# Mutating a nanobody against the UPF0146 protein PYRAB01940

How should a binder meet a surface where aromatic and aliphatic side chains lie among charges and exposed backbone? Nonpolar groups favor burial, while polar groups need new partners when they give up water. This site on the UPF0146 protein PYRAB01940 from Pyrococcus abyssi posed that problem for a nanobody.

Target sequence: MIEVAEFIAREVKKGKVIEVGIGFYTRIAKRLKELGFDVLAIDINKDAVVNAKNSGLNAEVDDIFNPNISLYMGAKAIYSIRPTPEMMNYILKISKAVKVPAYIVPLTGDPVPQGMKLITYRGIPIYKWEP

Starting nanobody: QVQLVESGGGLVQPGGSLRLSCAASGFSFFDNQLTWVRQAPGKGPEWIATILKSGKEVYDDSTKGRFTISRDNAKNTLYLQMTSLKPEDTALYYCAKRERSTGPYYRDRRVYRGPGTQVTVSS

Co-folded model of the target and the binder:
């Protein structure tokens, strides 16, 4: 999974990146912060956001099914690790609204949202959308 | 043992309606987020609708307004009410859920799904 941070860093040279649905696994976001990115972690679960802040990350509570779009402005990428299919569709809606690339790591057998392209990085499947 | 079994598919004319059912067992039904997915021949799976744990219903834009997801917790049954059916709605329809993670990486989940029920919309 840490390879996903390397992939994002290759796609996005610098700037703000947003992890949607960070949960309690902060390792990818922290790696991107170590690489010099401005990382914002997003989750609807308040406890996950508190955990991310305690780990040294900028983090905010947001419901992507009714999002605060201003949180996503100025990002260079939005990424998510194994979101549910409905989350994928709403992440893509947000990315389109703010004209920011989306990168999603799916589970095997997950649907591909319309408009996203499946790629592989070091054996990891990634759904990709670019404005 | 998780089981999901779909029924209610069949042959219908364009403009028609069908109600699909998904009988569920082997897990706490009301505590789970449940999803309808379809797959047409030669195509990948397509997400249709999800009823979130909160009870909020979310839909793919292509079927929004024509399809309604619902659940009956007393019967452990998920439904998809389909109206204004079109030939392009022809597909195998199945319900799905994610396995609840028990490890430190709760994102490592497998998908449970039923065998599906065929919907054919033909003029």
């Amino acid at each position: 999974m840490i390879e996903v941070a390397e992939f994002i860093a290759r796609e996005v040279k610098k700037g703000k990146v947003i992890e949607v649905g960070i949960g309690f696994y902060t390792r990818i976001a922290k790696r991107l912060k170590e690489l010099g990115f401005d990382v914002l972690a997003i989750d609807i679960n308040k406890d996950a956001v508190v955990n991310a802040k305690n780990s040294g990350l900028n983090a905010e509570v947001d419901d992507i099914f009714n999002p605060n779009i201003s949180l996503y402005m100025g990002a260079k990428a939005i990424y998510s690790i194994r979101p549910t299919p409905e989350m994928m569709n709403y992440i893509l809606k947000i990315s389109k609204a703010v004209k920011v690339p989306a990168y999603i790591v799916p589970l095997t057998g997950d649907p591909v949202p319309q408009g996203m392209k499946l790629i592989t990085y070091r054996g990891i499947p990634i759904y990709k959308w670019e404005p | 043992q998780v089981q999901l079994v779909e029924s209610g598919g069949g042959l219908v004319q364009p403009g028609g309606s069908l109600r699909l059912s998904c009988a569920a067992s082997g897990f706490s039904f009301f505590d789970n987020q449940l999803t309808w997915v379809r797959q047409a021949p030669g195509k990948g799976p397509e997400w249709i609708a999800t009823i979130l744990k909160s009870g909020k219903e979310v839909y793919d834009d292509s079927t929004k307004g024509r399809f309604t997801i619902s659940r009956d917790n007393a019967k452990n049954t998920l439904y998809l009410q389909m109206t204004s059916l079109k030939p392009e709605d022809t597909a195998l329809y199945y319900c799905a859920k994610r396995e609840r993670s028990t490890g430190p990486y709760y994102r490592d989940r497998r998908v449970y799904r039923g065998p599906g029920t065929q919907v054919t919309v033909s003029s």

All structures and binding effects here were computed rather than measured, and may be mistaken. Numbering runs sequentially along each chain, following no antibody scheme. Each mutant was made from the best design so far and compared with it.

## V111M

Val111 in the binder's CDR3 loop grazed target Leu107 and Asp110. With methionine, predicted binding was essentially unchanged, so valine stayed. The pose shifted, but Met111 only brushed target Gly109 and Asp110, suggesting that the longer chain found little to grip.

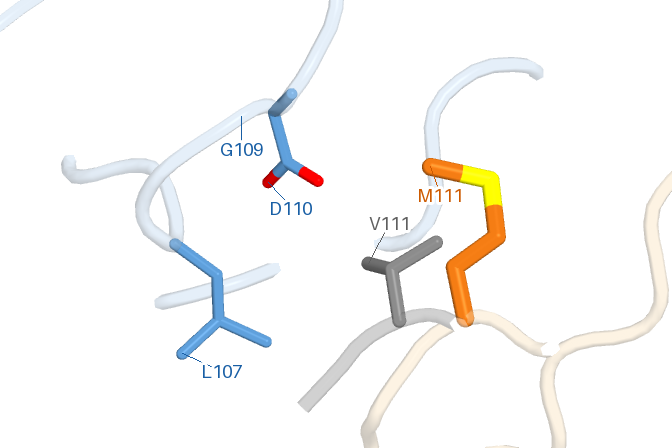
V111M beside target Leu107, Gly109 and Asp110, with the old side chain gray, the new one orange and target residues blue. Dashes in these pictures mark polar contacts in a single prediction; the text counts only contacts that most of the models share.

## L52M/K56V/Y105V

In CDR2, Leu52 rested against target Phe65 and Lys56 hydrogen-bonded to that residue's backbone, while CDR3 Tyr105 lay against target Tyr25. The mutant ranked far worse and was dropped. No reliable pose emerged. Valine cannot make lysine's side-chain hydrogen bond, though any of the mutations could have been responsible.

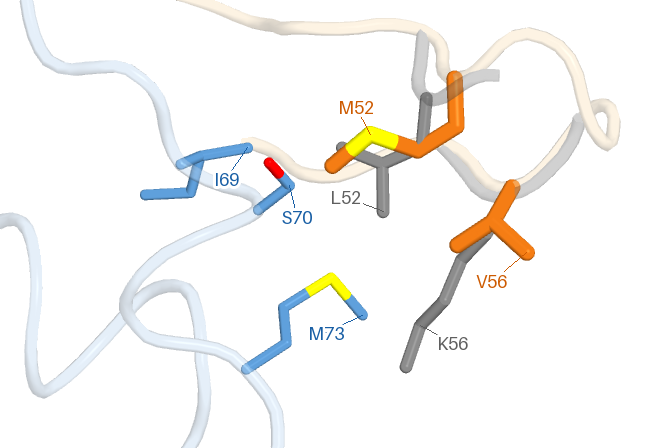
L52M/K56V near target Ile69, Ser70 and Met73, with the old binder laid onto the new pose.

## L52F/R98N/Y106Q

Binder Leu52 touched target Phe65, and Tyr106 in CDR3 had no consistent partner. Binder Arg98 formed a salt bridge with target Asp110, leaned on Leu107 and hydrogen-bonded to the Arg82 and Pro83 backbone. A large predicted loss ruled this mutant out, and its placement was uncertain. Short, neutral asparagine may have failed to replace arginine's reach and charge.

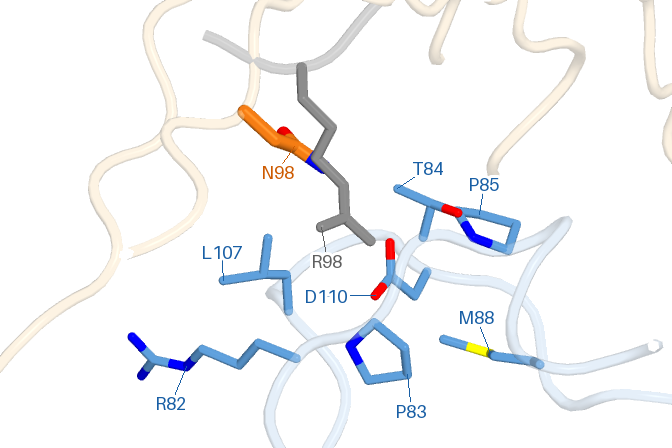
R98N with target Arg82, Pro83, Leu107 and Asp110.

## L52D

This mutation changed only binder Leu52, the neighbor of target Phe65. Predicted binding was far weaker, and leucine was retained. No dependable pose was found, but a short carboxylate is plausibly costly to bury against an aromatic ring, especially near the target's acidic Glu86.

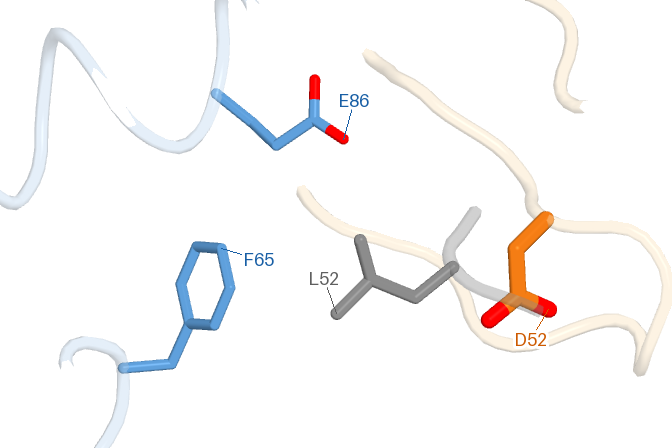
L52D with target Phe65 and Glu86.

## Q33Y/R98N/V111Y

CDR1 Gln33 hydrogen-bonded to target Glu86. Binder Arg98 engaged target Arg82, Pro83, Leu107 and Asp110, and binder Val111 skimmed the latter pair. The mutant was predicted to bind far worse and was discarded. Its pose was unresolved, so lost polar bonds to the target's acids were only a possible cause.

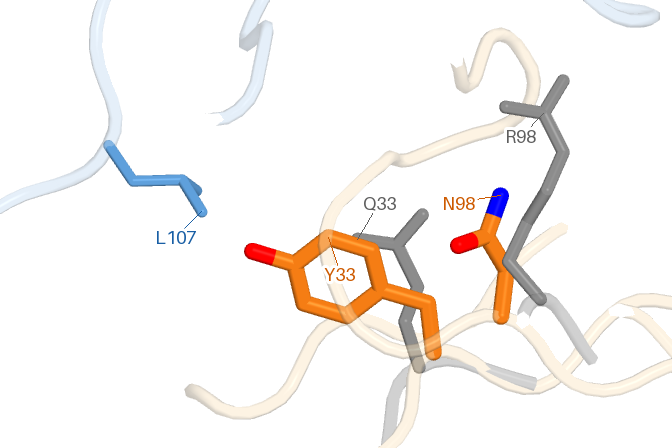
Q33Y/R98N with target Leu107, the old binder superimposed on the new pose.

## R107P/D108T/R109Y

CDR3 Arg107 formed a salt bridge with target Glu19, hydrogen-bonded to the Gly21 and Ile22 backbone, and touched Ile22 and Ile81. Binder Asp108 and Arg109 grazed target Arg82, with Arg109 also brushing target Thr84 and Leu107. The mutations brought a large predicted gain, giving a new best design so far.

Pro107 nestled against target Tyr25 and Ile81, its backbone hydrogen-bonding to Arg82. Tyr109 met target Leu107 and hydrogen-bonded to Asp110, while Thr108 made only light contact. Binder Tyr106 also settled against target Tyr25. Proline may have stiffened the loop in a shape suited to this nonpolar patch, but its share was not isolated.

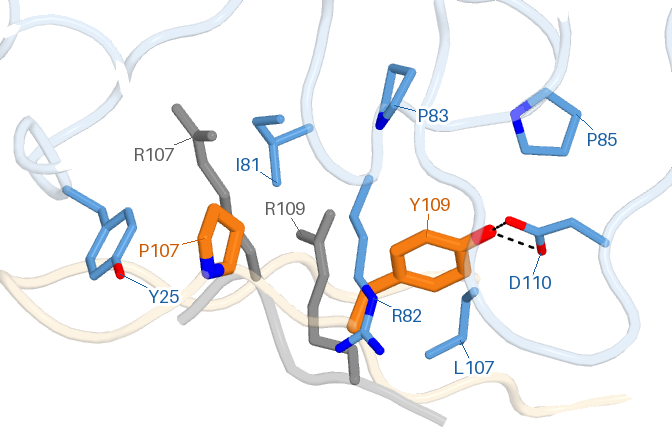
R107P/R109Y with target Tyr25, Ile81, Arg82, Leu107 and Asp110.

## Y106F

Binder Tyr106 now lay among target Met1, Tyr25, Ile81 and Arg82. The phenylalanine mutant ranked slightly better and was carried forward. Its ring kept the same neighbors, suggesting that the hydroxyl added little in this largely nonpolar setting.

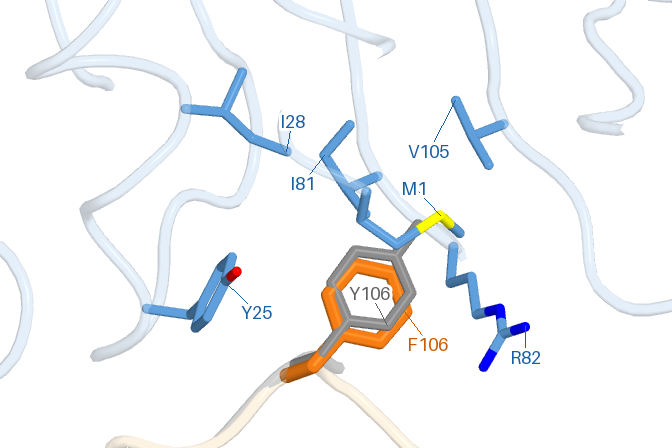
Y106F among target Met1, Tyr25, Ile81 and Arg82.

## R110K

CDR3 Arg110 had no lasting contact with the target. With lysine, the nanobody was predicted to bind more weakly, so arginine remained. Lys110 also lacked a partner, and contacts faded elsewhere, including binder Pro107 with target Ile81 and binder Trp47 with target Pro111. An indirect effect on loop shape was possible.

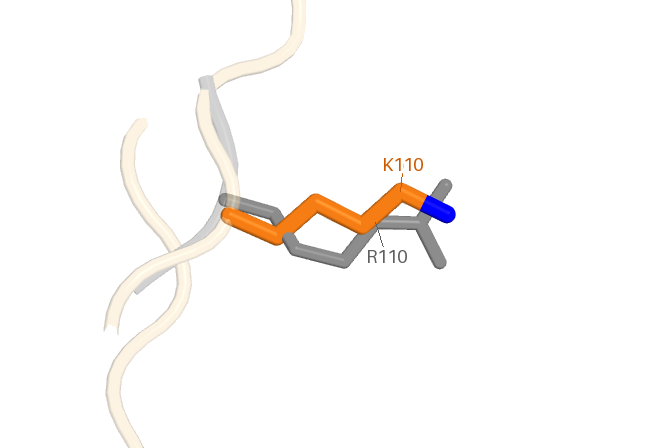
R110K, with no target residue close enough to draw.

## R98T/Y105D/Y109R

Binder Arg98 paired with target Asp110, hydrogen-bonded to the Pro83 backbone and touched Thr84 and Pro85. Binder Tyr105 skimmed target Tyr25, and binder Tyr109 rested on target Arg82 and Leu107. This mutant was predicted to bind more tightly and became the best design so far.

The restored Arg109 took over the salt bridge to target Asp110, hydrogen-bonded to the Arg82 backbone and lay along Pro83, Thr84 and Leu107. Thr98 and Asp105 made only glancing contacts. Arginine may have served this patch better from position 109, although the mutations were not separated.

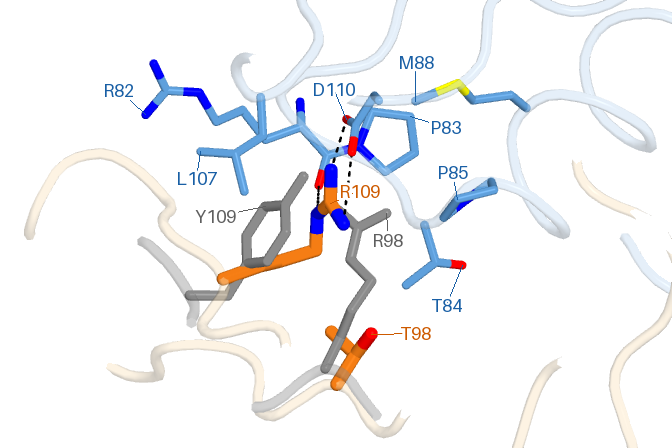
R98T/Y109R with target Arg82, Pro83, Thr84, Leu107 and Asp110.

## F106Y

Binder Phe106, against target Met1, Tyr25, Ile81 and Arg82, regained its hydroxyl. The mutant ranked about the same, and phenylalanine stayed. Tyr106 touched the same residues, so any preference between these rings appeared marginal.

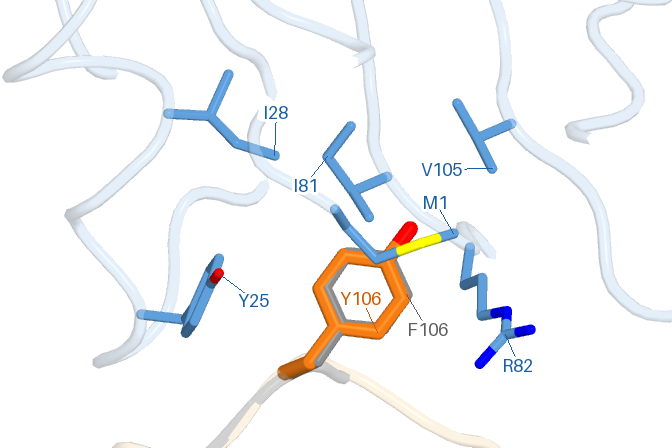
F106Y among target Met1, Tyr25, Ile81 and Arg82.

## T35H

CDR1 Thr35 lay just within reach of target Glu86. Histidine caused a large predicted loss and was rejected. The complex could not be modelled reliably. Perhaps the ring crowded the spot where binder Gln33 and Thr50 held Glu86.

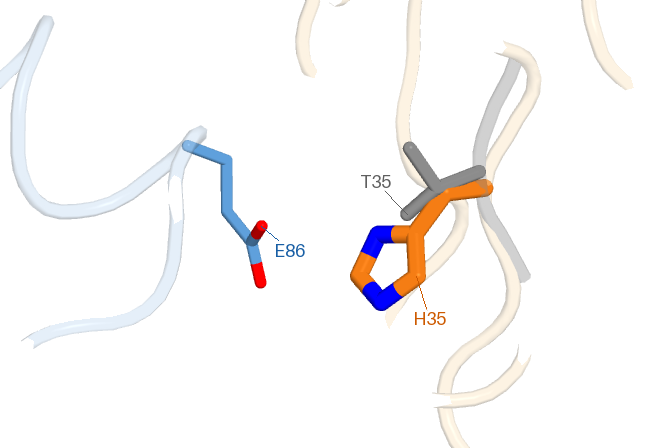
T35H beside target Glu86.

## P104T/P107G/R109Y

In CDR3, Pro104 brushed target Phe24 and Tyr25, while Pro107 engaged target Tyr25, Ile81 and Arg82. Binder Arg109 held target Asp110 and the Arg82 backbone. The mutant ranked far worse and was set aside.

Thr104 gained a backbone hydrogen bond with target Phe24, but Gly107 made only faint contacts, and Tyr109 offered target Asp110 a hydrogen bond in place of the salt bridge. Added flexibility, lost packing and lost charge could each have contributed.

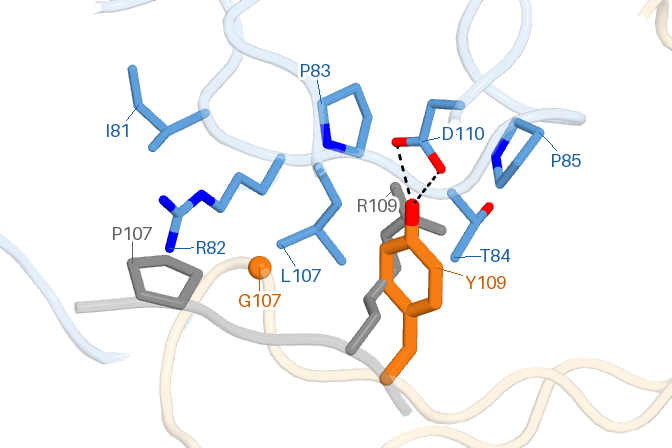
P107G/R109Y with target Ile81, Arg82, Leu107 and Asp110.

## T50R

CDR2 Thr50 sat against target Glu86 and hydrogen-bonded to it. Predicted binding was much weaker with arginine, so threonine was kept. No trustworthy pose resulted. Despite its complementary charge, arginine was probably too long for a partner already so close.

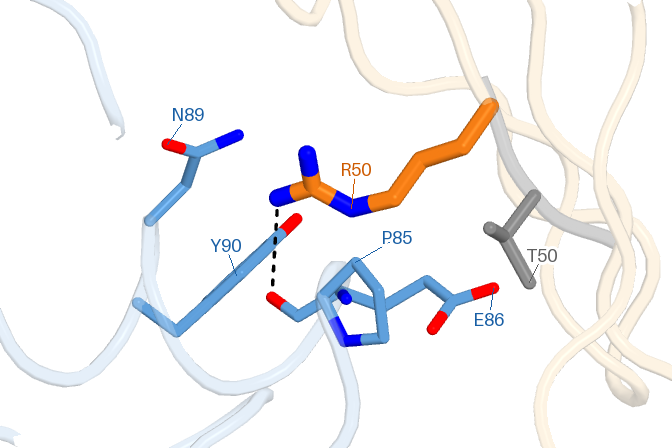
T50R with target Pro85, Glu86, Asn89 and Tyr90.

## L52R/D105W/F106Y

Binder Leu52 contacted target Phe65, binder Asp105 grazed target Tyr25, and binder Phe106 occupied the patch around Tyr25 and Ile81. The combination was predicted to bind worse and was not kept. Each new residue retained its predecessor's neighbors, though binder Arg109 lost its hydrogen bond to the target Arg82 backbone. These contacts did not clearly explain the loss.

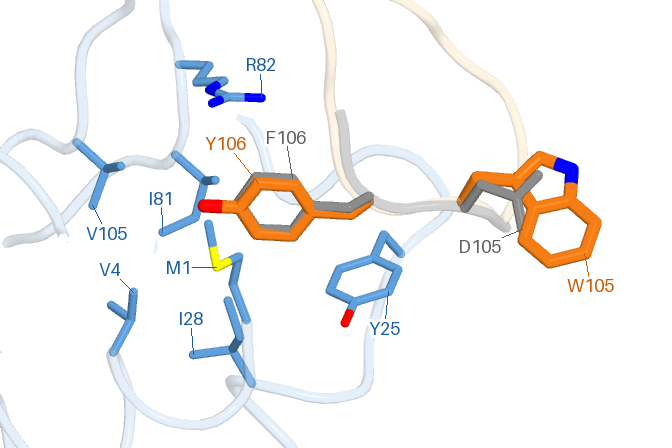
D105W/F106Y with target Met1, Tyr25, Ile81 and Arg82.

## F106W/P107Y/R109M

Binder Phe106 and Pro107 covered target Tyr25 and Ile81, and binder Arg109 paired with target Asp110. Replacing them gave a large predicted loss, and the mutant was abandoned. Its binding geometry was uncertain. The larger rings may not have fitted, and methionine could not supply a salt bridge.

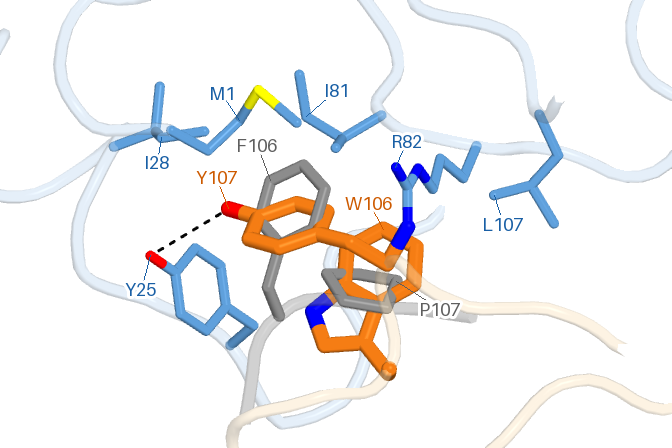
F106W/P107Y with target Met1, Tyr25, Ile81 and Arg82.

## N32S/G103S/R109Y

CDR1 Asn32 had no regular target partner, CDR3 Gly103 skimmed target Phe24 and Tyr25, and binder Arg109 linked target Asp110 with the Arg82 backbone. The mutant ranked worse and was not adopted.

Neither serine added contacts. Tyr109 packed broadly and hydrogen-bonded to target Asp110, but the salt bridge was gone, and binder Phe106 lost touch with target Met1, Tyr25 and Ile81. Either change might have accounted for the result.

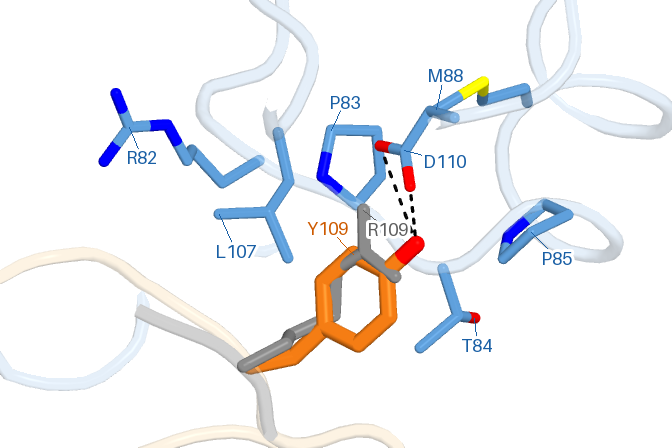
R109Y with target Pro83, Thr84, Pro85, Leu107 and Asp110.

## The resulting design and what the predictions favor

The overall best design came from R107P/D108T/R109Y, then Y106F, then R98T/Y105D/Y109R. Position 109 returned to arginine, leaving R98T/Y105D/Y106F/R107P/D108T as the net change. It was predicted to bind far better than the start, with a confidently modelled interface.

Final nanobody: QVQLVESGGGLVQPGGSLRLSCAASGFSFFDNQLTWVRQAPGKGPEWIATILKSGKEVYDDSTKGRFTISRDNAKNTLYLQMTSLKPEDTALYYCAKTERSTGPDFPTRRVYRGPGTQVTVSS

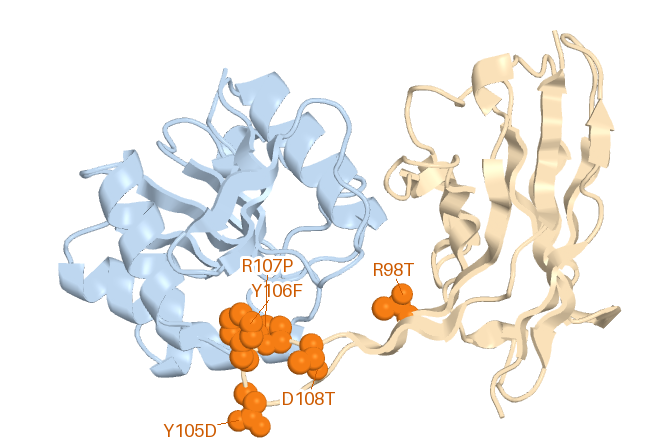
The final complex, with the target pale blue, the binder pale orange and side chains that differ from the start as orange spheres.

In CDR3, the predictions favor phenylalanine or tyrosine at 106 and proline at 107 against target Tyr25 and Ile81. They also favor an arginine that reaches target Asp110 and the Arg82 backbone, best supplied here by binder Arg109 alongside Thr98. The support for positions 98, 107 and 109 came only from combined mutations.

Elsewhere, they favor keeping the binder's neutral, polar Gln33 and Thr50 at target Glu86, and its nonpolar Leu52 and Val58 at target Phe65, whose backbone bonded to binder Lys56. The framework contacts went untested: Trp47 with target Pro85, Glu86 and Asn89, Pro45 with target Pro111, and Asp61 with target Lys93.

The predictions argue against bulky replacements at binder positions 35 and 50, an acid at 52, and even lysine for Arg110, a residue with no consistent target contact of its own.